# A Minibinder on the Bacteriocin Immunity Protein, Mutation by Mutation

Our target was a bacteriocin immunity protein from Companilactobacillus. Every structure and every binding outcome in this talk was computed; nothing here was measured at the bench.

Target sequence: MNKLETENNIKKSQELIKALEDLLIKRDDYKTNSGLQDITDVLEQVNKTVAKNKYPERLISKLVSYIYSMGPANKIFFPKDQESLINDLGVIGQKAGNAGLYYASFDTKADFFKGL

Starting binder, our first reference: SKREKERRVREAAEKLMKRGIDENQAIYGAHQLYALKEAAYEGGGFAEFVAKLKEEEKDDPKMLEIIEVVERDLKKAKTKEEADKAFLKALEEI

Co-folded model of the target and the binder:
Amino acid sequence: MNKLETENNIKKSQELIKALEDLLIKRDDYKTNSGLQDITDVLEQVNKTVAKNKYPERLISKLVSYIYSMGPANKIFFPKDQESLINDLGVIGQKAGNAGLYYASFDTKADFFKGL
Amino acid sequence: SKREKERRVREAAEKLMKRGIDENQAIYGAHQLYALKEAAYEGGGFAEFVAKLKEEEKDDPKMLEIIEVVERDLKKAKTKEEADKAFLKALEEI
Repeated sequence: MNKLETENNIKKSQELIKALEDLLIKRDDYKTNSGLQDITDVLEQVNKTVAKNKYPERLISKLVSYIYSMGPANKIFFPKDQESLINDLGVIGQKAGNAGLYYASFDTKADFFKGL
Repeated sequence: SKREKERRVREAAEKLMKRGIDENQAIYGAHQLYALKEAAYEGGGFAEFVAKLKEEEKDDPKMLEIIEVVERDLKKAKTKEEADKAFLKALEEI
């Protein structure tokens, strides 16, 4: 993957992360659902670090795996506008290749930060 | 265990992809089905969880059919062991 493609992936990821964070914060259950708050904490950290990461698409793959594991485990249902943003991030993460991270399970945000 | 959850999610996602569901949607759907298995024995909320899944997937007949198969097998389960067995049975049926 060339440097221009990687730079475009970084910029798109940051746009998608910000859009998703904005939608999650506006949810009526945001202030009472620690799972949602953990997801936005992870989104914020990835947004700050993805441009400096050696393998940005791999980090986005990990982010999507985190959301897909934590959301259903905490009975969080993502409406189509939120799901579409997560899916678009997933497309970027797929460019990292067939790493096993898509199937990864996370119990806490600390599990996510261990590999950061 | 975390390893067992990851294995079951992978198996479910592979079944969904064989039915033509996109990889990202299949992985998300697999996590949703696994969470539904957990709800079957954790006391309350199973019927509500199924209803929300069906509403979100109302325009996706492939996913609705899969949800109905998994619901049918899981709704009989009362223990973790029964739910685990029902989940594996449902994966063989989809």

## The start of helix 1

We opened with K2→L, near the binder's N-terminus. Our model estimated that K2→L did not change binding, so the reference stayed as it was. The original lysine lay against the target's S105 and formed a salt bridge with its D111. Leucine gave up that charge pairing but touched S105, F106 and D107. Perhaps the new nonpolar contact made up for the lost salt bridge.

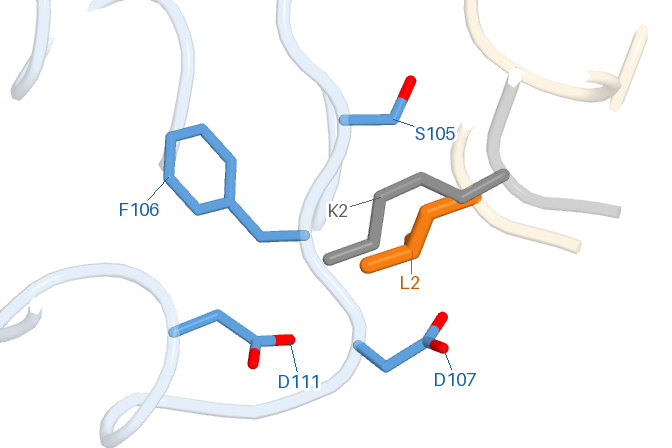
Close-up of K2→L, with the old side chain in gray, the new one in orange and target residues S105, F106, D107 and D111 in blue. Each close-up shows one of several predicted models, with close polar atoms joined by dashes; some don't hold up in repeat predictions, and the text doesn't count them.

The next round kept the position and tried an aromatic side chain, K2→F. On the matter of K2→F, predicted binding was unaffected, and the reference did not move. Phenylalanine also lost the salt bridge to D111 and settled against S105, F106 and D107. Elsewhere, binder Y28 gained a hydrogen bond to the backbone of F78, while I27 lost its contact with Y68. As with leucine, added nonpolar contact may have offset the missing charge.

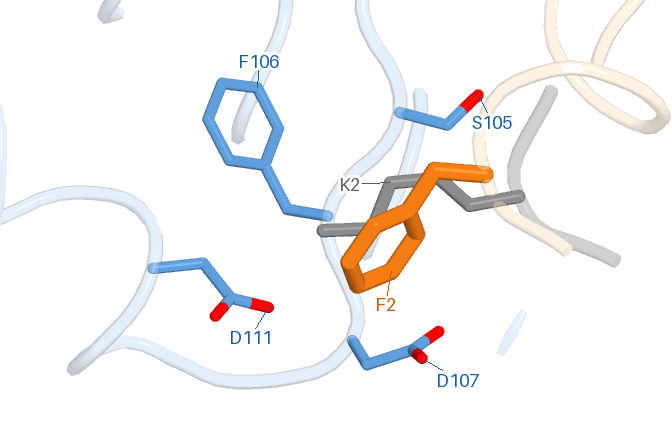
Close-up of K2→F, with target residues S105, F106, D107 and D111 drawn.

## Where helix 3 begins

Now to F46→P, in the binder's third helix, just after a run of three glycines. The F46→P variant's engagement with the target likely intensified, and it became the new reference. Neither side chain had a steady contact with the target, so the interface doesn't explain the gain. Proline is rigid, and it may have helped the binder hold its own shape, but that is only an inference.

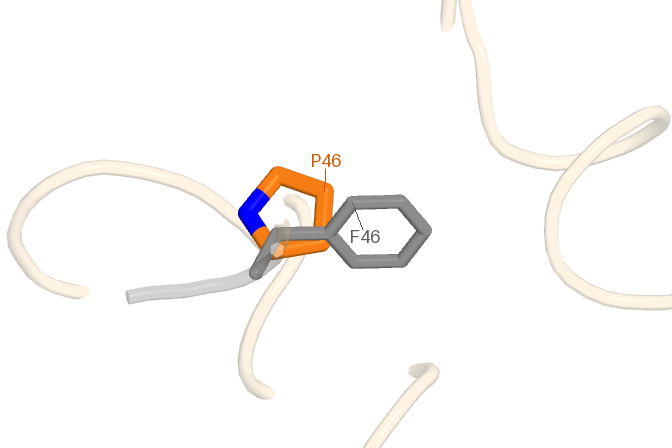
Close-up of F46→P, where no target residue is close enough to be drawn.

## Helix 2, with a change in helix 1

This round combined three mutations: K5→I/E23→Q/N24→D. Together they likely made the binder, relative to the reference, a far looser binder, and we set them aside. Before the change, K5 touched the target's S105, E23 hydrogen-bonded to Q94, and N24 bonded to Q94 while resting on G90. The model offered no trustworthy placement for the new version, so we could not say which contacts survived. Replacing three polar side chains at once may have cost several of these interactions, but the round could not single out a culprit.

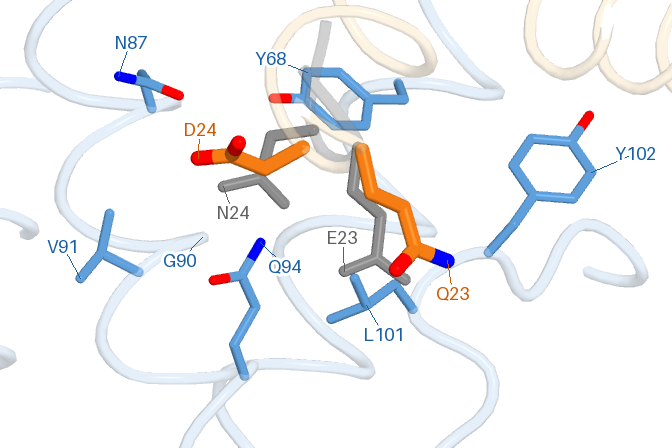
Close-up of N24→D and E23→Q, with target residues Y68, N87, G90, V91, Q94, L101 and Y102 drawn.

Staying on helix 2, we tried Y28→I alone. Our model estimated that Y28→I greatly diminished binding, and the reference held. The tyrosine had been in contact with four target residues: Y68, P72, F78 and E83. Here too the variant came back without a reliable pose, so its new contacts are unknown. Isoleucine is greasy, but it is smaller and has no aromatic ring, which probably left this site poorly filled.

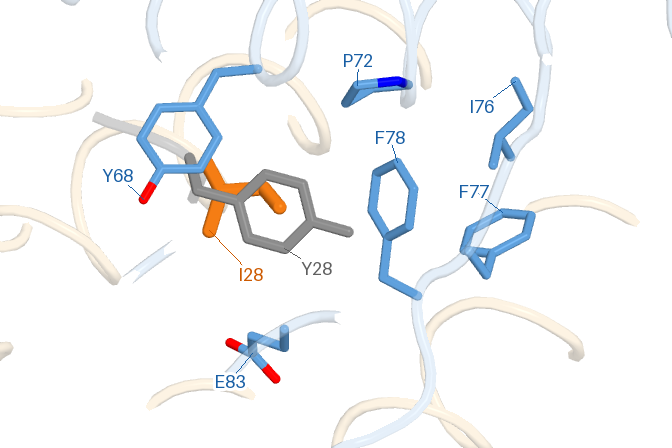
Close-up of Y28→I, with target residues Y68, P72, I76, F77, F78 and E83 drawn.

## Helix 3 beside E83

Next came E57→K, on the third helix. On the matter of E57→K, predicted binding improved, and the lysine was carried forward. The old glutamate sat close to the target's E83, negative facing negative. The lysine made only a marginal contact with E83, so relief from repulsion is a likelier reason than a strong new bond. On helix 2, N24 picked up contacts with G90 and Q94, while I27 lost Y68 and Y28 lost E83.

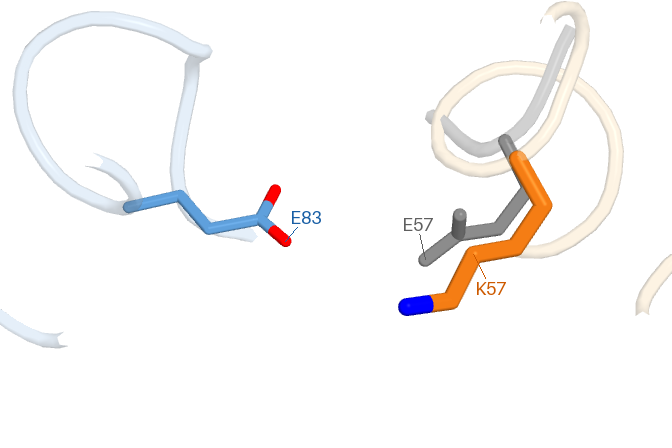
Close-up of E57→K, with target residue E83 drawn.

One residue earlier on the same helix, we changed E56→N. The E56→N variant's engagement with the target likely intensified, which gave us another new reference. E56 had also been a negative charge near E83. Asparagine is neutral; it rested on the target's F77, and its side chain hydrogen-bonded to the backbone of F78. Removing the like charge and gaining that bond both plausibly helped, even though N24 lost its contacts with G90's backbone and with Q94's surface.

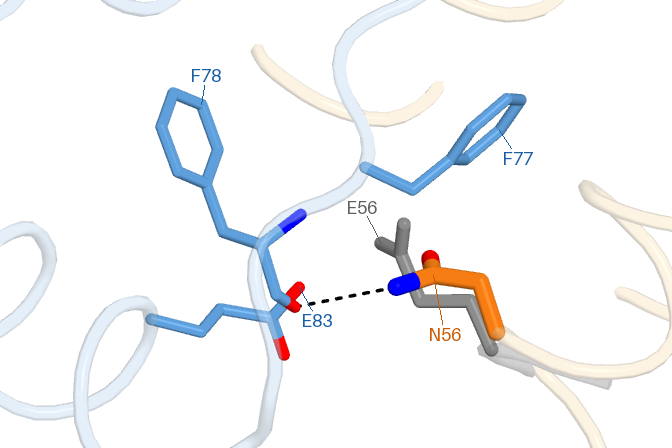
Close-up of E56→N, with target residues F77, F78 and E83 drawn.

## Helix 2 facing P72 and Y103

Back on helix 2, we replaced a small residue with a ring: A35→H. It likely made the binder, relative to the reference, a looser binder, and alanine stayed. Alanine had touched the target's P72; histidine touched P72 and its neighbor A73. So the contact list grew while the prediction worsened. A bulkier, more polar side chain may simply have fitted poorly beside these small nonpolar residues.

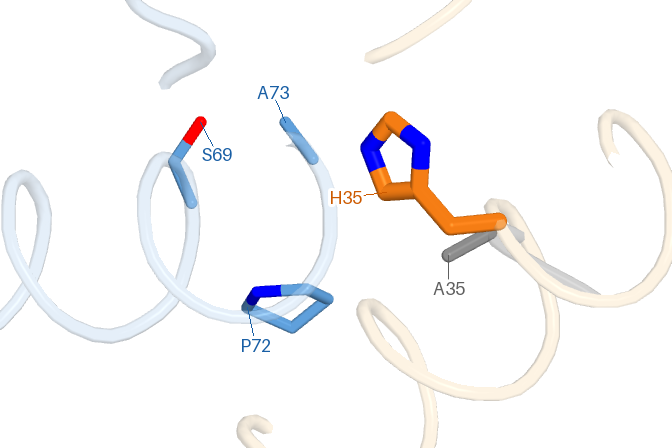
Close-up of A35→H, with target residues S69, P72 and A73 drawn.

The following round went the other way in size, with Q32→A. Our model estimated that Q32→A diminished binding, and the glutamine was kept. Both side chains touched P72, though alanine is shorter and has less surface to offer. Around it, H31 no longer reached P72 and E42 lost a salt bridge with the target's K75, while Q25 gained a hydrogen bond to E83. The lost contacts may have outweighed the gain.

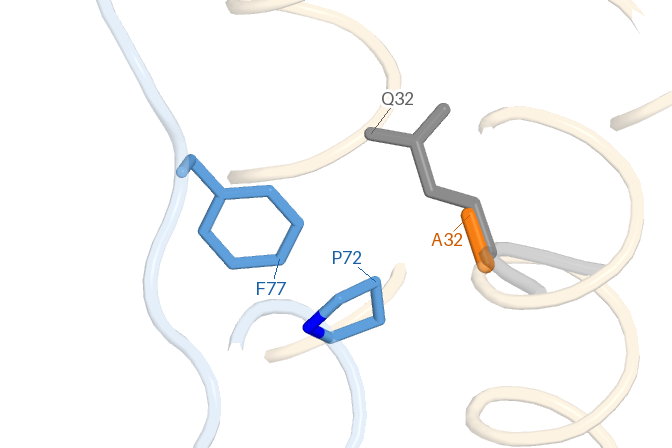
Close-up of Q32→A, with target residues P72 and F77 drawn.

Then a subtle one, I27→V, which trims a single carbon from the side chain. On the matter of I27→V, predicted binding was unaffected, and the reference stood. Isoleucine had touched the target's Y68 and Y103; valine kept only Y103. Nearby, N24 exchanged its hydrogen bond to Q94 for one to the backbone of G90. The two side chains are both nonpolar and close in size, which may be why so little changed.

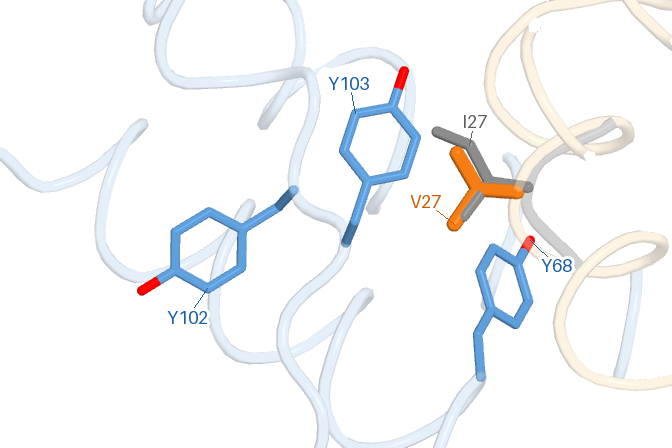
Close-up of I27→V, with target residues Y68, Y102 and Y103 drawn.

## Helices 2 and 3 together

Another combination followed: E23→P/A35→Y/K85→E. The engagement of the E23→P/A35→Y/K85→E variant with the target likely faded, and none of it was kept. E23 had hydrogen-bonded to Q94 and touched L101; proline hardly met either. Tyrosine at 35 reached P72 and A73, while position 85, in helix 5, had no steady contact before or after. Proline cannot replace glutamate's side-chain hydrogen bond, which may be part of the story, but the round did not separate the three.

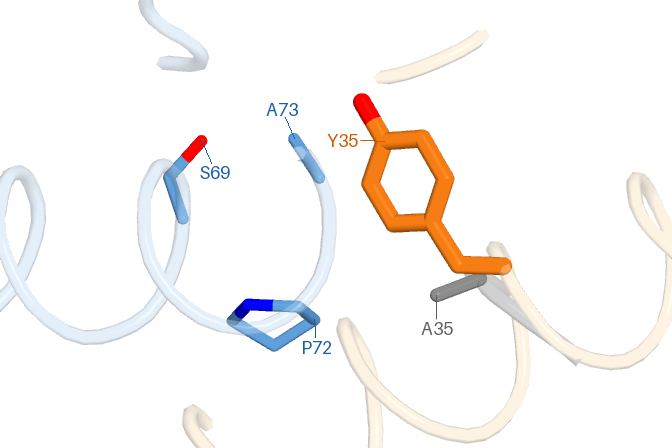
Close-up of A35→Y, with target residues S69, P72 and A73 drawn.

We returned to position 23 with different company: E23→Y/Q32→A/K52→A. The trio likely made the binder, relative to the reference, a tighter binder, and all three mutations were carried forward. Y23 exchanged the glutamate's hydrogen bond for contacts with the target's Q94 and Y102. A32 still met P72, and A52 still met F77, as the lysine had. Since Q32→A alone had looked worse against this same reference, the benefit may have come from the other two, perhaps through the aromatic contact at 23; no round isolated them.

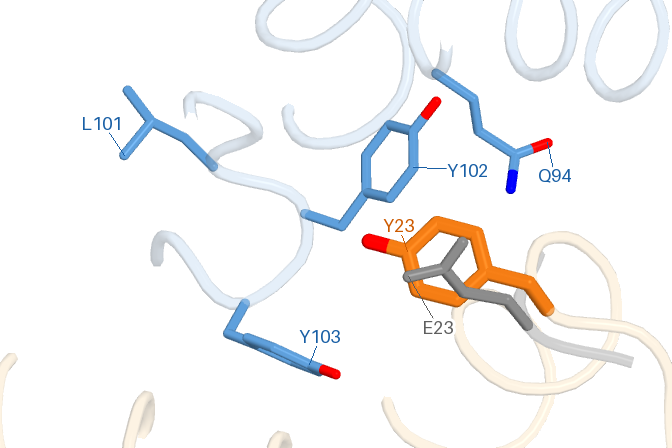
Close-up of E23→Y, with target residues Q94, L101, Y102 and Y103 drawn.

On helix 3, we then swapped an aromatic for an acid, F49→D. Our model estimated that F49→D did not change binding, and phenylalanine remained. F49 had rested on the target's K75 and F77. Aspartate lost F77 but formed a salt bridge with K75, while A32 on helix 2 came into contact with F77. Opposite charges attract, so the new pairing may have paid for the lost aromatic surface.

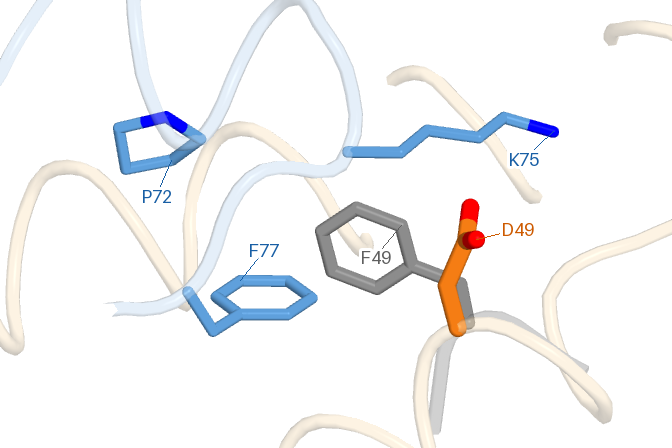
Close-up of F49→D, with target residues P72, K75 and F77 drawn.

## Helices 1 and 2 together

The next round joined K5→H/A13→M/Y28→I. On the matter of K5→H/A13→M/Y28→I, predicted binding suffered badly, and the reference was unchanged. H5 kept the lysine's contact and hydrogen bond with S105, and M13 still touched Y103. I28 kept Y68 and E83 but lost P72 and F78, including the hydrogen bond to F78's backbone. The tyrosine's loss is the likeliest reason, given the earlier Y28→I result, though the other two mutations may have contributed.

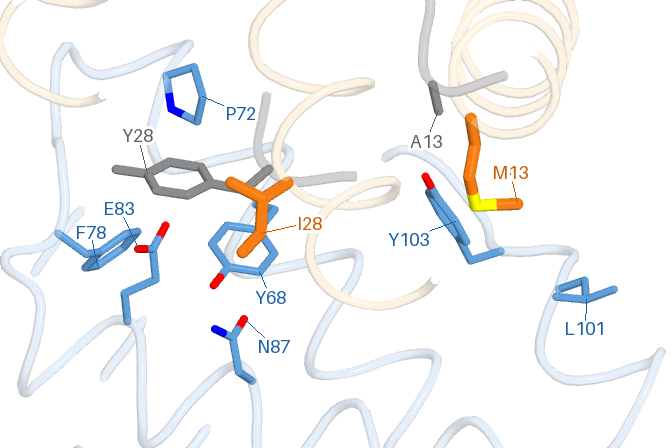
Close-up of Y28→I and A13→M, with target residues Y68, P72, F78, E83, N87, L101 and Y103 drawn.

Position 5 then got a round to itself, with K5→N. The K5→N variant's engagement with the target likely remained steady, and lysine stayed. K5 had touched S105 and hydrogen-bonded to it; asparagine touched F106 instead. The prediction appears to tolerate a shorter, uncharged polar side chain here, although the contacts alone do not show why the lost bond cost so little.

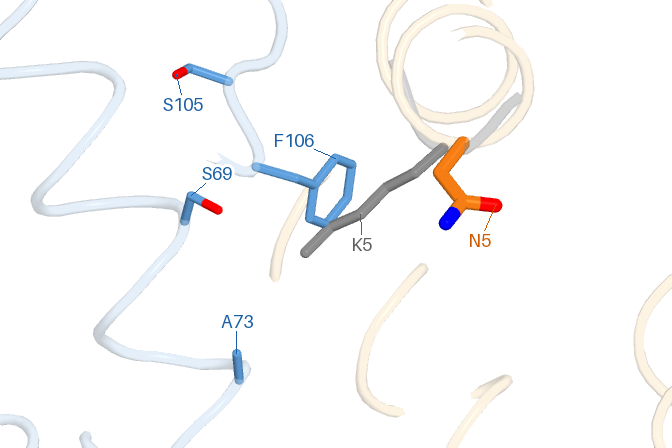
Close-up of K5→N, with target residues S69, A73, S105 and F106 drawn.

We also tested K2→L/K5→L/Y28→Q. The three likely made the binder, relative to the reference, a far looser binder, and they were dropped. No dependable pose emerged, so the new contacts cannot be read. K2→L alone had been neutral on the starting design, which points suspicion at the other two. Glutamine is polar but not aromatic, so it could not replace Y28's ring, though K5→L was never tested alone.

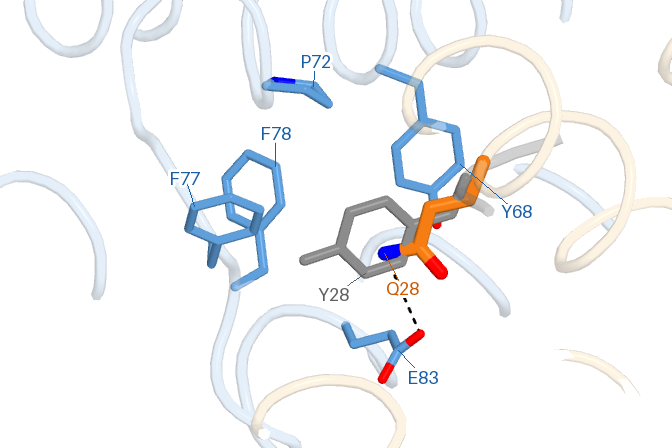
Close-up of Y28→Q, with target residues Y68, P72, F77, F78 and E83 drawn.

## The final design

The best design was therefore the reference set by E23→Y/Q32→A/K52→A, which also carried F46→P, E57→K and E56→N. It was predicted to bind far better than the starting binder. In its computed complex, K57 formed a salt bridge with the target's E83.

Final binder: SKREKERRVREAAEKLMKRGIDYNQAIYGAHALYALKEAAYEGGGPAEFVAALKENKKDDPKMLEIIEVVERDLKKAKTKEEADKAFLKALEEI

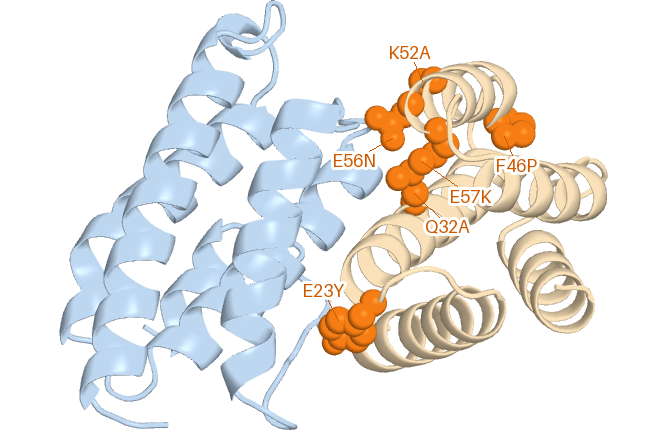
The whole final complex, with the target in pale blue, the binder in pale orange, and side chains that differ from the start shown as orange spheres.

## What this target wants from a binder

The predictions most clearly favored tyrosine at position 28, against Y68, P72, F78 and E83. Isoleucine alone was much worse, and both combinations that removed the tyrosine also fell sharply.

Near the target's E83, they favored avoiding negative charge: lysine at 57 and asparagine at 56 each helped on their own. Beside P72, a small residue at 35 looked best. Histidine was worse there, and tyrosine appeared only in a losing combination. Position 32 was less settled, since alanine hurt alone yet sat in the best design.

At 23, tyrosine's contact with Q94 and Y102 is promising but unproven, because it arrived with two other changes. Proline at 46 helped for reasons the interface does not show.

Other positions were forgiving. Position 2 accepted lysine, leucine or phenylalanine; position 5 accepted lysine or asparagine; position 27 accepted isoleucine or valine. Position 49 could use an aromatic against F77 or an acid paired with K75. For a next design, the predictions favor holding Y28, keeping acids away from E83, and exploring the forgiving sites one mutation at a time.